# Fitting a minibinder to a DUF2203 family protein

An arginine sits amid leucines and isoleucines on a helix of our target, a bacterial DUF2203 family protein. It offers a binder both a charged tip to pair with and a hydrocarbon stem to lean on.

Target sequence: MKARYFTLEEAQATLPQVKKLMEQVQSARREILRLRPDALPAIEQAALNGGNKLLGELAVHVMRLEEGVRGIMALGAVIKDIDAGLVDFIGLRNGREIFLCWQYGEEAIGYWHELNAGFAGRRPLDEYIQ

Starting minibinder, 79 residues: SKEERIRALRTLIKIIAALLILRAGPGVPGEAFTYPEDEDGNQLYPVDFTPEEEARPEVQRIQAALEKARKELREVRAQ

Modelled complex:
């Protein structure tokens, strides 16, 4: 999926949809992790015998995970880390590409960083983005 | 049928890939996340493990299961 450029206003307006989809991603992630300790034996058994109930349940949660991830990408956002819930929106600042940075749990987009700075190098949006 | 087996293997591959991608601990914010696709355009979850994580026997078993499933899918498709 091809990313699009966002203004801060556009990214903030898109964020409610991203939040809903990320909630789906994180819910599916929690369910997959809950089932993970039994998953490898189930996978090995399925290779021998065909399927089982555990893999059927995992498939449902994996489908929900994919739907959420694909939905976020379809909105033009970039997922940087599923586990941490990190999402970037590609924007322009004085003709240069930057990321408007959001993490699952944050109320609004409040940070940005240069393309190669990453989450650790993110800076508050205050005067810089103006 | 061939089609049913292909679909089952694709589902199995997605399950295994998800297990590899999802960590049971704190996420590590990192480089850009990309979804590689297999030769048929099916999206695979990328896996970036630290060397310590890659040394764990459970991770190695899951990676082996993924390779086995991918190999079987290619063989079924070639029939």
């Amino acid at each position: 999926m091809k990313a699009r450029y966002f203004t801060l206003e556009e990214a903030q307006a898109t964020l409610p949809q991203v939040k809903k989809l990320m909630e789906q991603v994180q819910s599916a992630r929690r369910e997959i992790l809950r089932l993970r300790p039994d998953a490898l034996p189930a996978i090995e058994q399925a290779a021998l015998n065909g399927g089982n109930k555990l893999l059927g349940e995992l498939a449902v949660h994996v489908m929900r995970l994919e739907e959420g991830v694909r939905g976020i990408m379809a909105l033009g956002a970039v997922i940087k880390d599923i586990d941490a819930g990190l999402v970037d929106f590609i924007g322009l600042r004085n003709g240069r590409e930057i990321f408007l940075c959001w993490q699952y749990g944050e109320e609004a987009i409040g940070y940005w960083h240069e393309l190669n700075a990453g989450f650790a190098g993110r800076r508050p949006l205050d005067e810089y983005i103006q | 049928s061939k089609e049913e087996r292909i679909r089952a293997l694709r589902t199995l591959i997605k399950i295994i890939a998800a297990l590899l991608i999802l960590r049971a601990g704190p996420g590590v914010p990192g480089e850009a996340f990309t979804y590689p696709e297999d030769e048929d355009g099916n999206q695979l979850y990328p896996v970036d493990f630290t060397p310590e994580e890659e040394a764990r026997p459970e991770v190695q078993r899951i990676q082996a299961a993924l390779e086995k499933a991918r190999k079987e899918l290619r063989e079924v498709r070639a029939q």

Structures and outcomes here are computed, not measured, so each verdict on binding is a prediction from a modelled interface score. Every step makes replacements in the binder and compares the result with the parent sequence, the best design so far. Replacements carry forward only when the variant ranks better.

## Step 1

Q: What happens with K14F in the binder's first helix, plus V28K and P29W in the following loop?

A: The variant ranks far worse. Binder K14 forms a salt bridge with target E66, which phenylalanine cannot do, while V28 and P29 only graze target D81. Losing the charge pair may matter, but the variant cannot be placed reliably on the target, so its contacts are unknown.

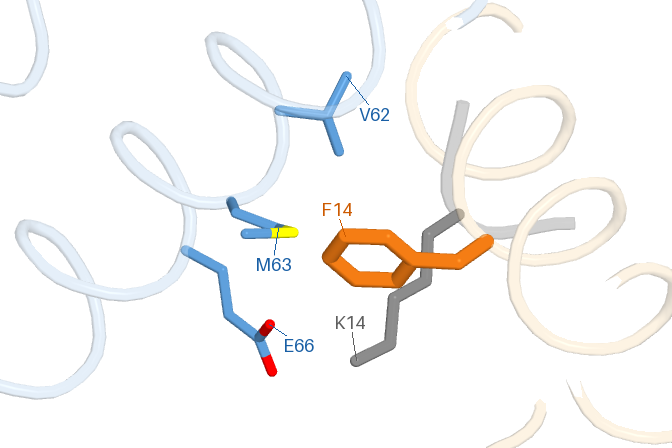
K14F is shown near target V62, M63 and E66, with the old side chain gray, the new one orange and target residues blue. These views use one predicted model apiece and draw its polar contacts as dashes; some don't hold up in repeat predictions, and the text doesn't count them.

## Step 2

Q: How do L19D and L22F, both in helix 1, fare?

A: They are inferior by the score. D19 trades packing against target R36 for a salt bridge. F22 adds target L33 and L65 but drops a backbone hydrogen bond to R36, and binder R23 loses its hydrogen bonds and approaches that same arginine. Repulsion, or the cost of burying aspartate, could outweigh the new bridge.

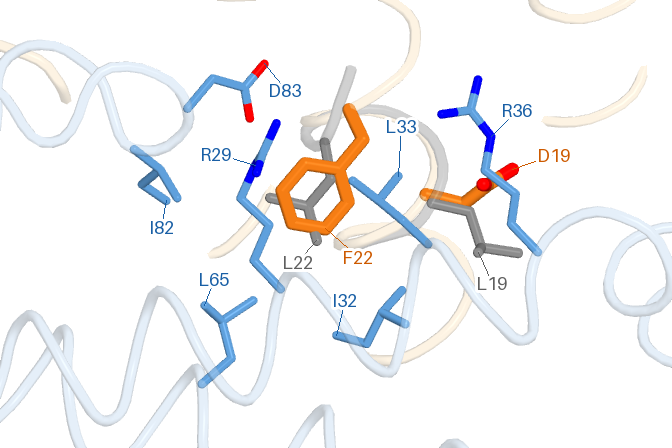
L22F and L19D appear with target R29, L33, R36 and L65.

## Step 3

Q: What about L22V, with the loop replacements Y35F and Q43E?

A: The ranking is about the same. The smaller V22 gives up target I32 and I82 while reaching L33, and F35 exchanges target M73 for E66. Binder E43 pairs with target R70 but also lies near the negative E66, so attraction and repulsion may cancel.

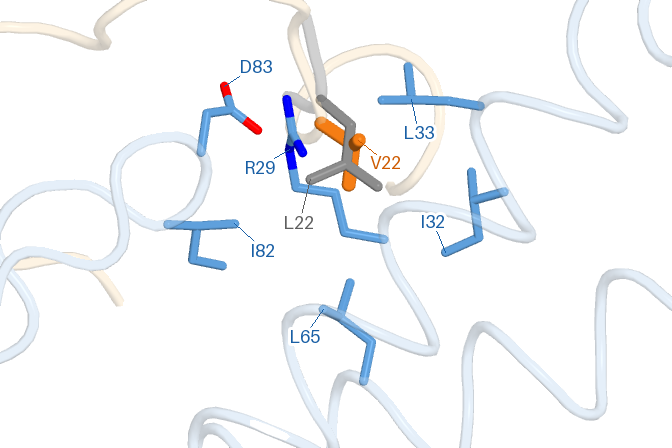
L22V is drawn among target R29, I32, L33 and I82.

## Step 4

Q: Does combining R23Y in helix 1, F33Y in helix 2 and Y35F change the ranking?

A: It stays essentially level. The binder shifts, and Y23 rests against target R36 where arginine had hydrogen-bonded to target R29 and D83. The rings at binder positions 33 and 35 keep their hydrophobic partners, which may be why these swaps are tolerated.

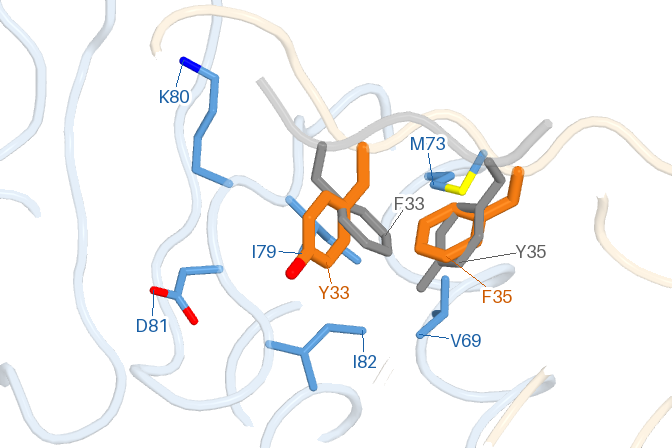
F33Y and Y35F are shown with target V69, M73, I79 and I82.

## Step 5

Q: What follows from the loop replacement P29L together with F33V?

A: The variant roughly ties with the parent sequence. L29, like proline, only brushes target D81. Binder F33 lies against target I79, K80 and I82, and valine loses most of that contact, suggesting the ring is dispensable in this pose.

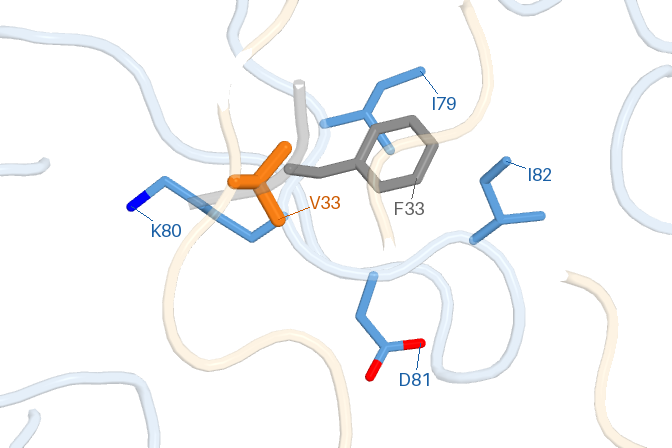
F33V appears beside the target stretch from I79 to I82.

## Step 6

Q: How do the loop replacements G27A and Y35L perform with A65Y in helix 4?

A: Together they rank worse. Binder Y65 covers target L40, I43 and E44 and hydrogen-bonds to E44, but binder R61 loses its bridge to E44 and binder I62 leaves L40. L35 trades target M73 for R70, and A27 has no lasting contact. Losses may outweigh gains, though no single replacement can be blamed.

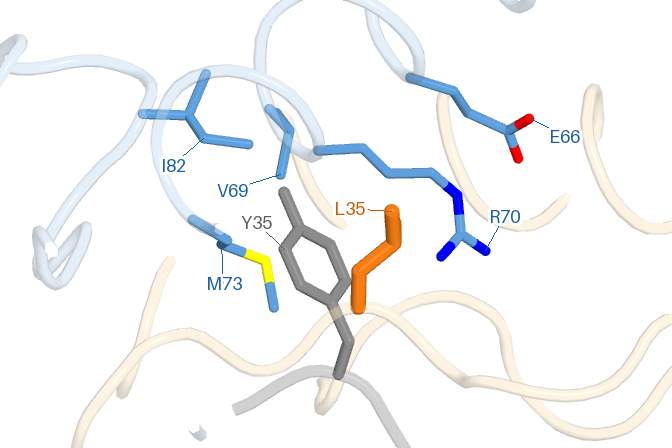
Y35L is shown near target V69, R70 and M73.

## Step 7

Q: What do I16S in helix 1 and A24V just beyond it do?

A: They leave the score much as it was. Serine largely lets go of target I43, but binder I15 now reaches it, perhaps compensating. V24 loses alanine's faint contact with target L33 and R36, and binder R23 sheds its hydrogen bonds with no evident net cost.

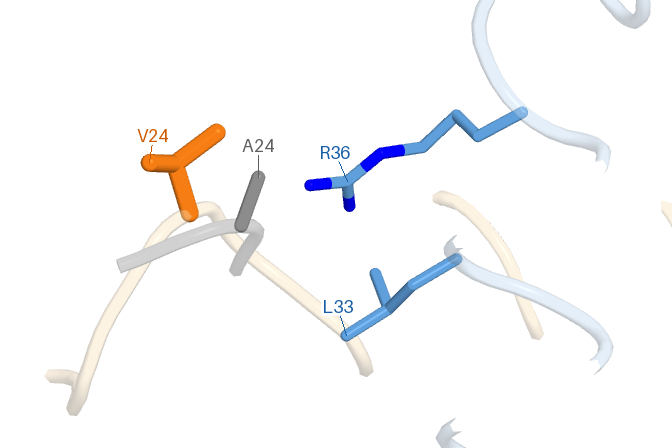
A24V is drawn with target L33 and R36.

## Step 8

Q: Where does A18V in helix 1, paired with F33A, rank?

A: About even with the parent sequence. V18 keeps target V62 and adds I32, while binder L22 gains target L65. A33 lacks the ring's packing but makes a backbone-to-backbone hydrogen bond with target K80, so these gains plausibly offset the loss.

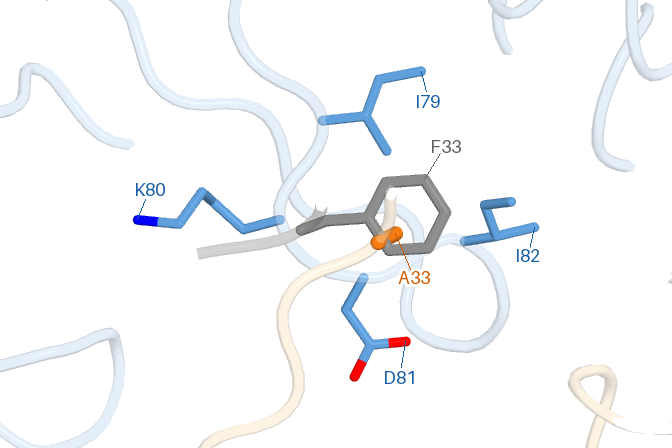
F33A appears with target I79, K80, D81 and I82.

## Step 9

Q: What is the effect of two larger aromatics, T11Y in helix 1 and K68W in helix 4?

A: The result is inferior by the score. Y11 settles against target A59 and W68 against target A47, both previously just within reach, and further contacts form elsewhere. The contacts do not explain the decline.

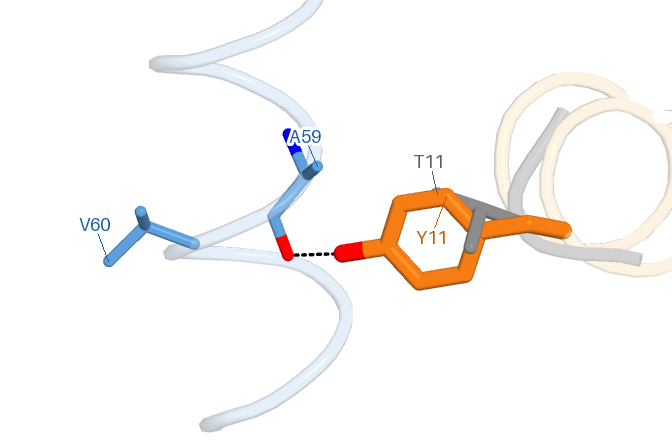
T11Y is shown beside target A59 and V60.

## Step 10

Q: How does R23Q fare alongside I62L in helix 4?

A: This pair ranks better, and both enter the parent sequence. Q23 gives up hydrogen bonds to target R29 and D83 and merely skims R36, while binder L62 rests on target L40 as isoleucine did. Binder L22 and Y35 also lose some contact, so added packing is no explanation. Removing a positive charge near two target arginines may help, although step 4 also removed it without a net gain.

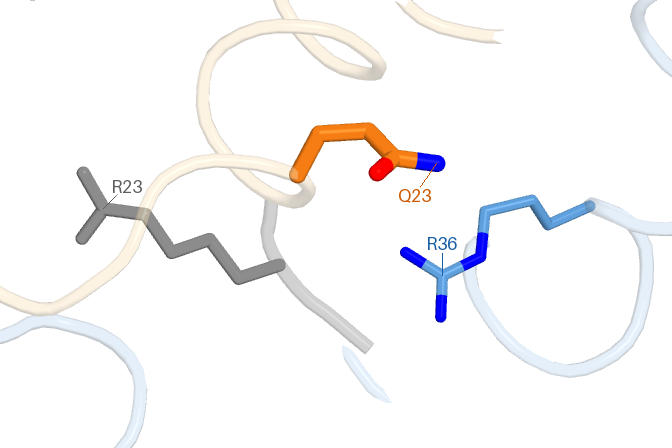
R23Q is shown near target R36, with the old binder laid onto the new pose.

## Step 11

Q: What comes of A32Y and T34W in helix 2?

A: The ranking hardly moves. W34 lies across target R70 and M73, whereas Y32 loses alanine's contact with target V78. The binder's preceding backbone gains hydrogen bonds to target I79, D81 and I82, but binder F33 leaves I79, in what looks like an even exchange.

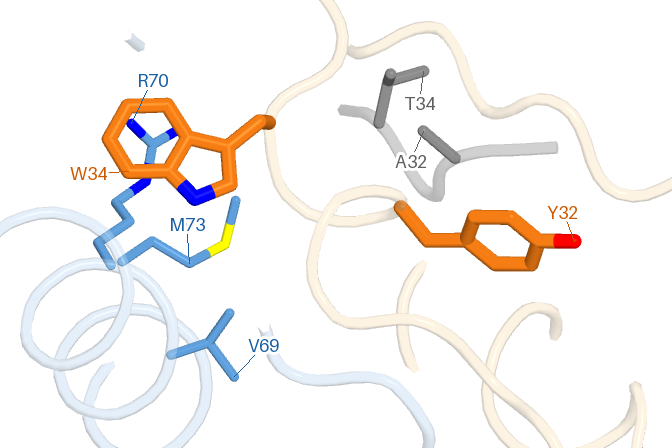
T34W and A32Y appear with target V69, R70 and M73, the old binder overlaid on the new pose.

## Step 12

Q: How does the design respond to K14R, I15W and L19Q, all in helix 1?

A: It is far inferior by the score. R14 retains the bridge to target E66, and Q19 hydrogen-bonds to target R36 in place of packing. Where I15 fits against target L55, L58 and A59, tryptophan keeps only L58 and spreads toward target I32, R36 and I43. The binder shifts, possibly to accommodate that bulk, though any of the replacements could contribute.

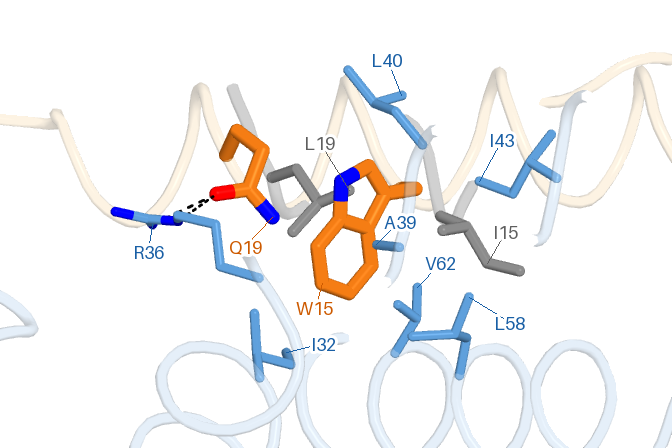
I15W and L19Q are drawn among target I32, R36, I43, L58 and V62.

## Step 13

Q: What do the loop replacements Y35F and E37L bring?

A: No appreciable change in rank. F35 adds target L65 to its contacts with E66 and V69. L37 surrenders a salt bridge with target R70 for a backbone hydrogen bond, but also ends a repulsion with target E66, so the effects may balance.

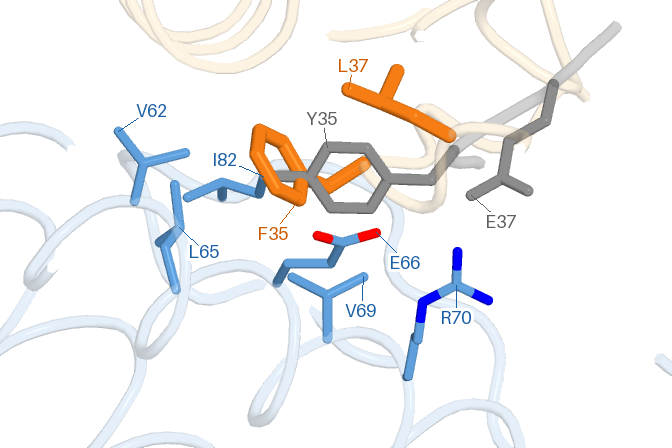
Y35F and E37L are shown with target L65, E66, V69 and R70.

## Step 14

Q: What happens when L22F and A65Y are combined?

A: The variant is superior by the score and becomes the parent sequence. F22 keeps target R29, I32 and L33 and extends to L65. Binder Y65 spans target L40, I43 and E44, where alanine scarcely reached I43. The pose shifts, and the binder's loop gains backbone hydrogen bonds to target D81 and I82. Both rings seem to suit these largely hydrophobic patches, yet each appeared earlier in a worse variant, so context evidently matters.

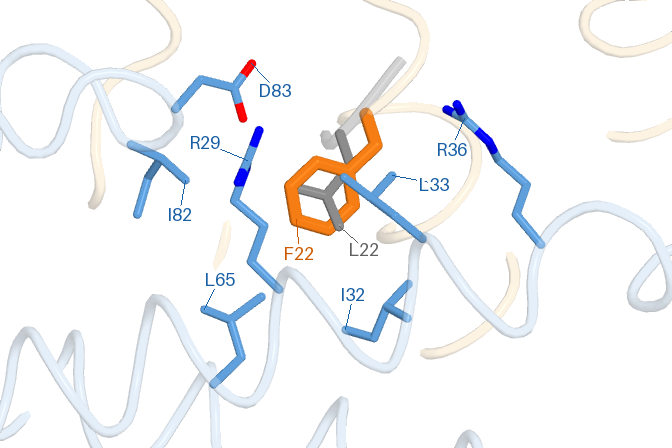
L22F appears among target R29, I32, L33 and L65.

## Step 15

Q: How does F33M fare with Y65A?

A: The pair ranks worse. Alanine uncovers target L40 and E44, the binder shifts, and the loop's new hydrogen bonds disappear. M33 keeps target I82, exchanges target L65 for K80 and bonds to the backbone of I79. Since binder position 33 has tolerated varied replacements, the missing tyrosine is the likelier cause, though it is not tested alone.

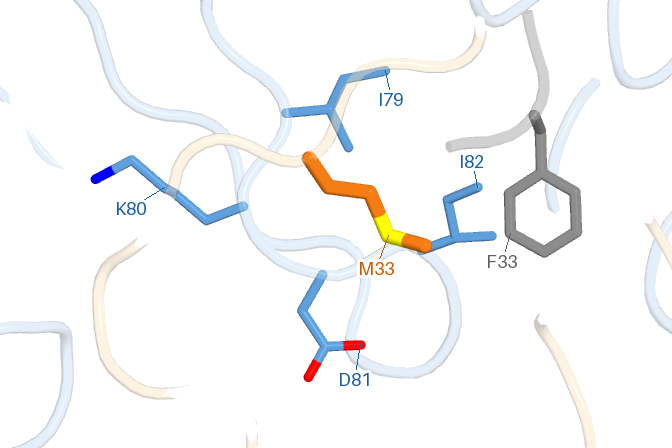
F33M is shown with target I79 through I82, the old binder superimposed on the new pose.

## Step 16

Q: What results from K14R, with E31Q in helix 2 and E58D in helix 4?

A: The design ranks far worse. R14 still pairs with target E66, and binder positions 31 and 58 have little contact before or after. The pose changes, however, and backbone hydrogen bonds to target I79, D81 and I82 are lost. That may contribute, but the replaced side chains' own contacts do not explain so large a drop.

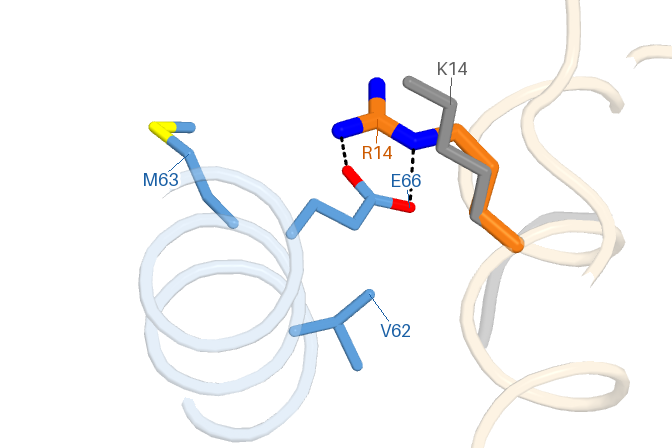
K14R is drawn beside target V62, M63 and E66.

## Step 17

Q: Where does G30A in helix 2 lead when joined by Y35F and E37L?

A: To a design that ranks better, so all three are kept. A30 packs against target I79 where glycine made a backbone hydrogen bond. F35 adds target L65 to V62 and E66, while position 37 still has no stable partner. Binder T34 gains target V69, and binder Y65 hydrogen-bonds to target E44. Alanine may steady helix 2, but the neutral result for the other two replacements in step 13 came from a different parent sequence, so credit remains shared.

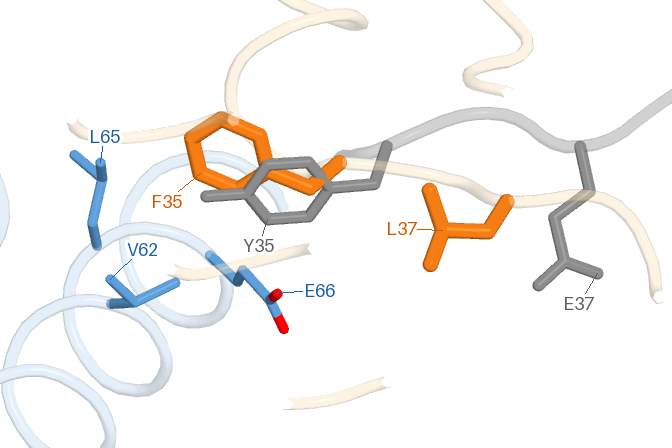
Y35F and E37L appear with target V62, L65 and E66.

## Step 18

Q: What do E31I, F33Y and Y65K do together?

A: They score on a par with the parent sequence. I31 rests more fully on target M73, and Y33 preserves contact with target V69 and I82. K65 loses target L40 but still lies along I43 and forms a salt bridge with E44, suggesting that a long charged side chain can stand in for the ring.

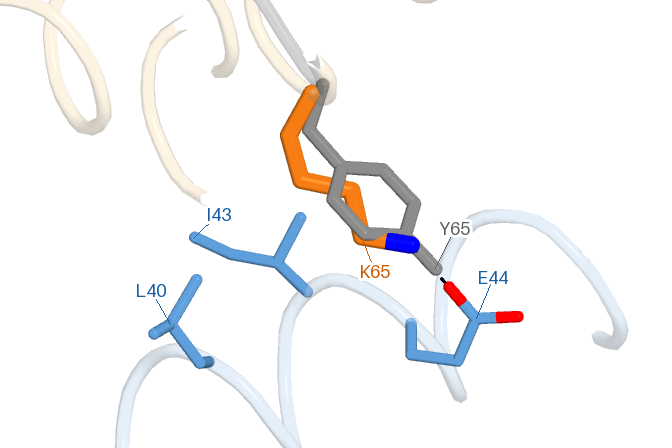
Y65K is shown against target L40, I43 and E44.

## Step 19

Q: How do I15W and F22A in helix 1 compare with the parent sequence?

A: By the score they are far inferior. W15 meets target L55, L58 and A59, just as isoleucine does. A22 loses the packing against target R29, I32, L33 and L65, making only a backbone hydrogen bond to R29. The vacated patch is a plausible cause, though tryptophan's bulk may also carry a cost.

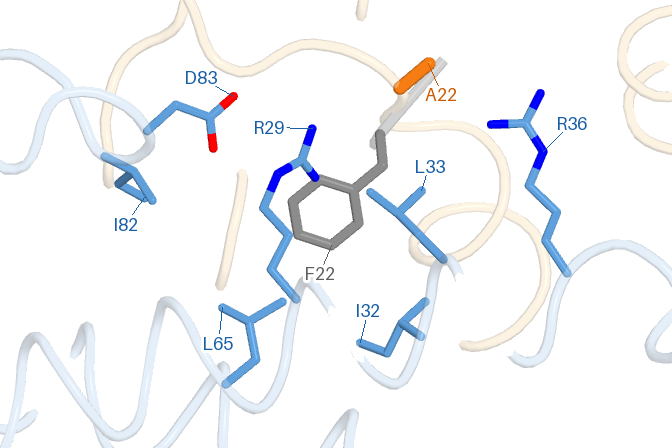
F22A is drawn among target R29, I32, L33 and L65.

## What this target wants from a binder

The best design comes from step 17. It carries L22F, R23Q, G30A, Y35F, E37L, I62L and A65Y, ranks far better than the start, and has a confidently predicted interface.

Final sequence: SKEERIRALRTLIKIIAALLIFQAGPGVPAEAFTFPLDEDGNQLYPVDFTPEEEARPEVQRLQAYLEKARKELREVRAQ

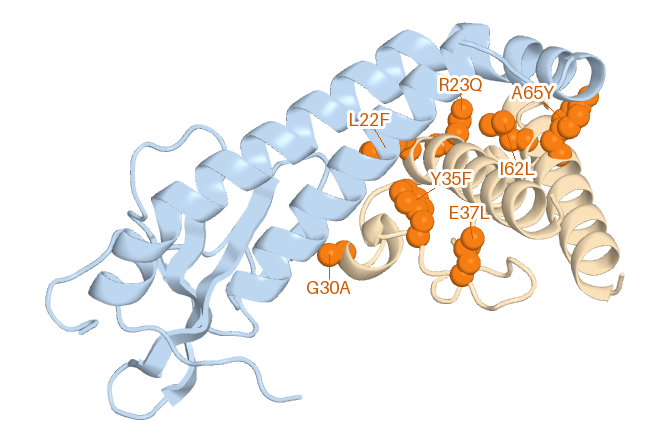
The whole final complex shows the target in pale blue, the binder in pale orange and side chains that differ from the start as orange spheres.

The predictions favor a mostly hydrophobic face on binder helix 1: L12 against target I43, I15 against target L55, L58 and A59, A18 against target V62, and L19 along target R36 and A39. Binder position 22 appears to need a hydrophobic side chain larger than alanine, with phenylalanine spanning target R29, I32, L33 and L65. Binder K14 supplies the charge partner for target E66.

In helix 4, the predictions favor a long side chain with a polar tip at binder position 65, tyrosine or possibly lysine, to cover target I43 and bond with E44, while binder R61 leans on target L40. In and after helix 2, binder A30 meets target I79, T34 meets target V69 and R70, and an aromatic ring at position 35 covers target V62, L65 and E66. Binder F33 touches target V69 and I82, but that position seems permissive.

The predictions argue against replacing binder K14, even with arginine, and against tryptophan at 15, polar residues at 19 or alanine at 22. Each warning rests on combined replacements, so none is an isolated effect. Extra contact alone is also a poor guide, since large rings added at the binder's edge positions 11 and 68 touch more of the target yet rank worse.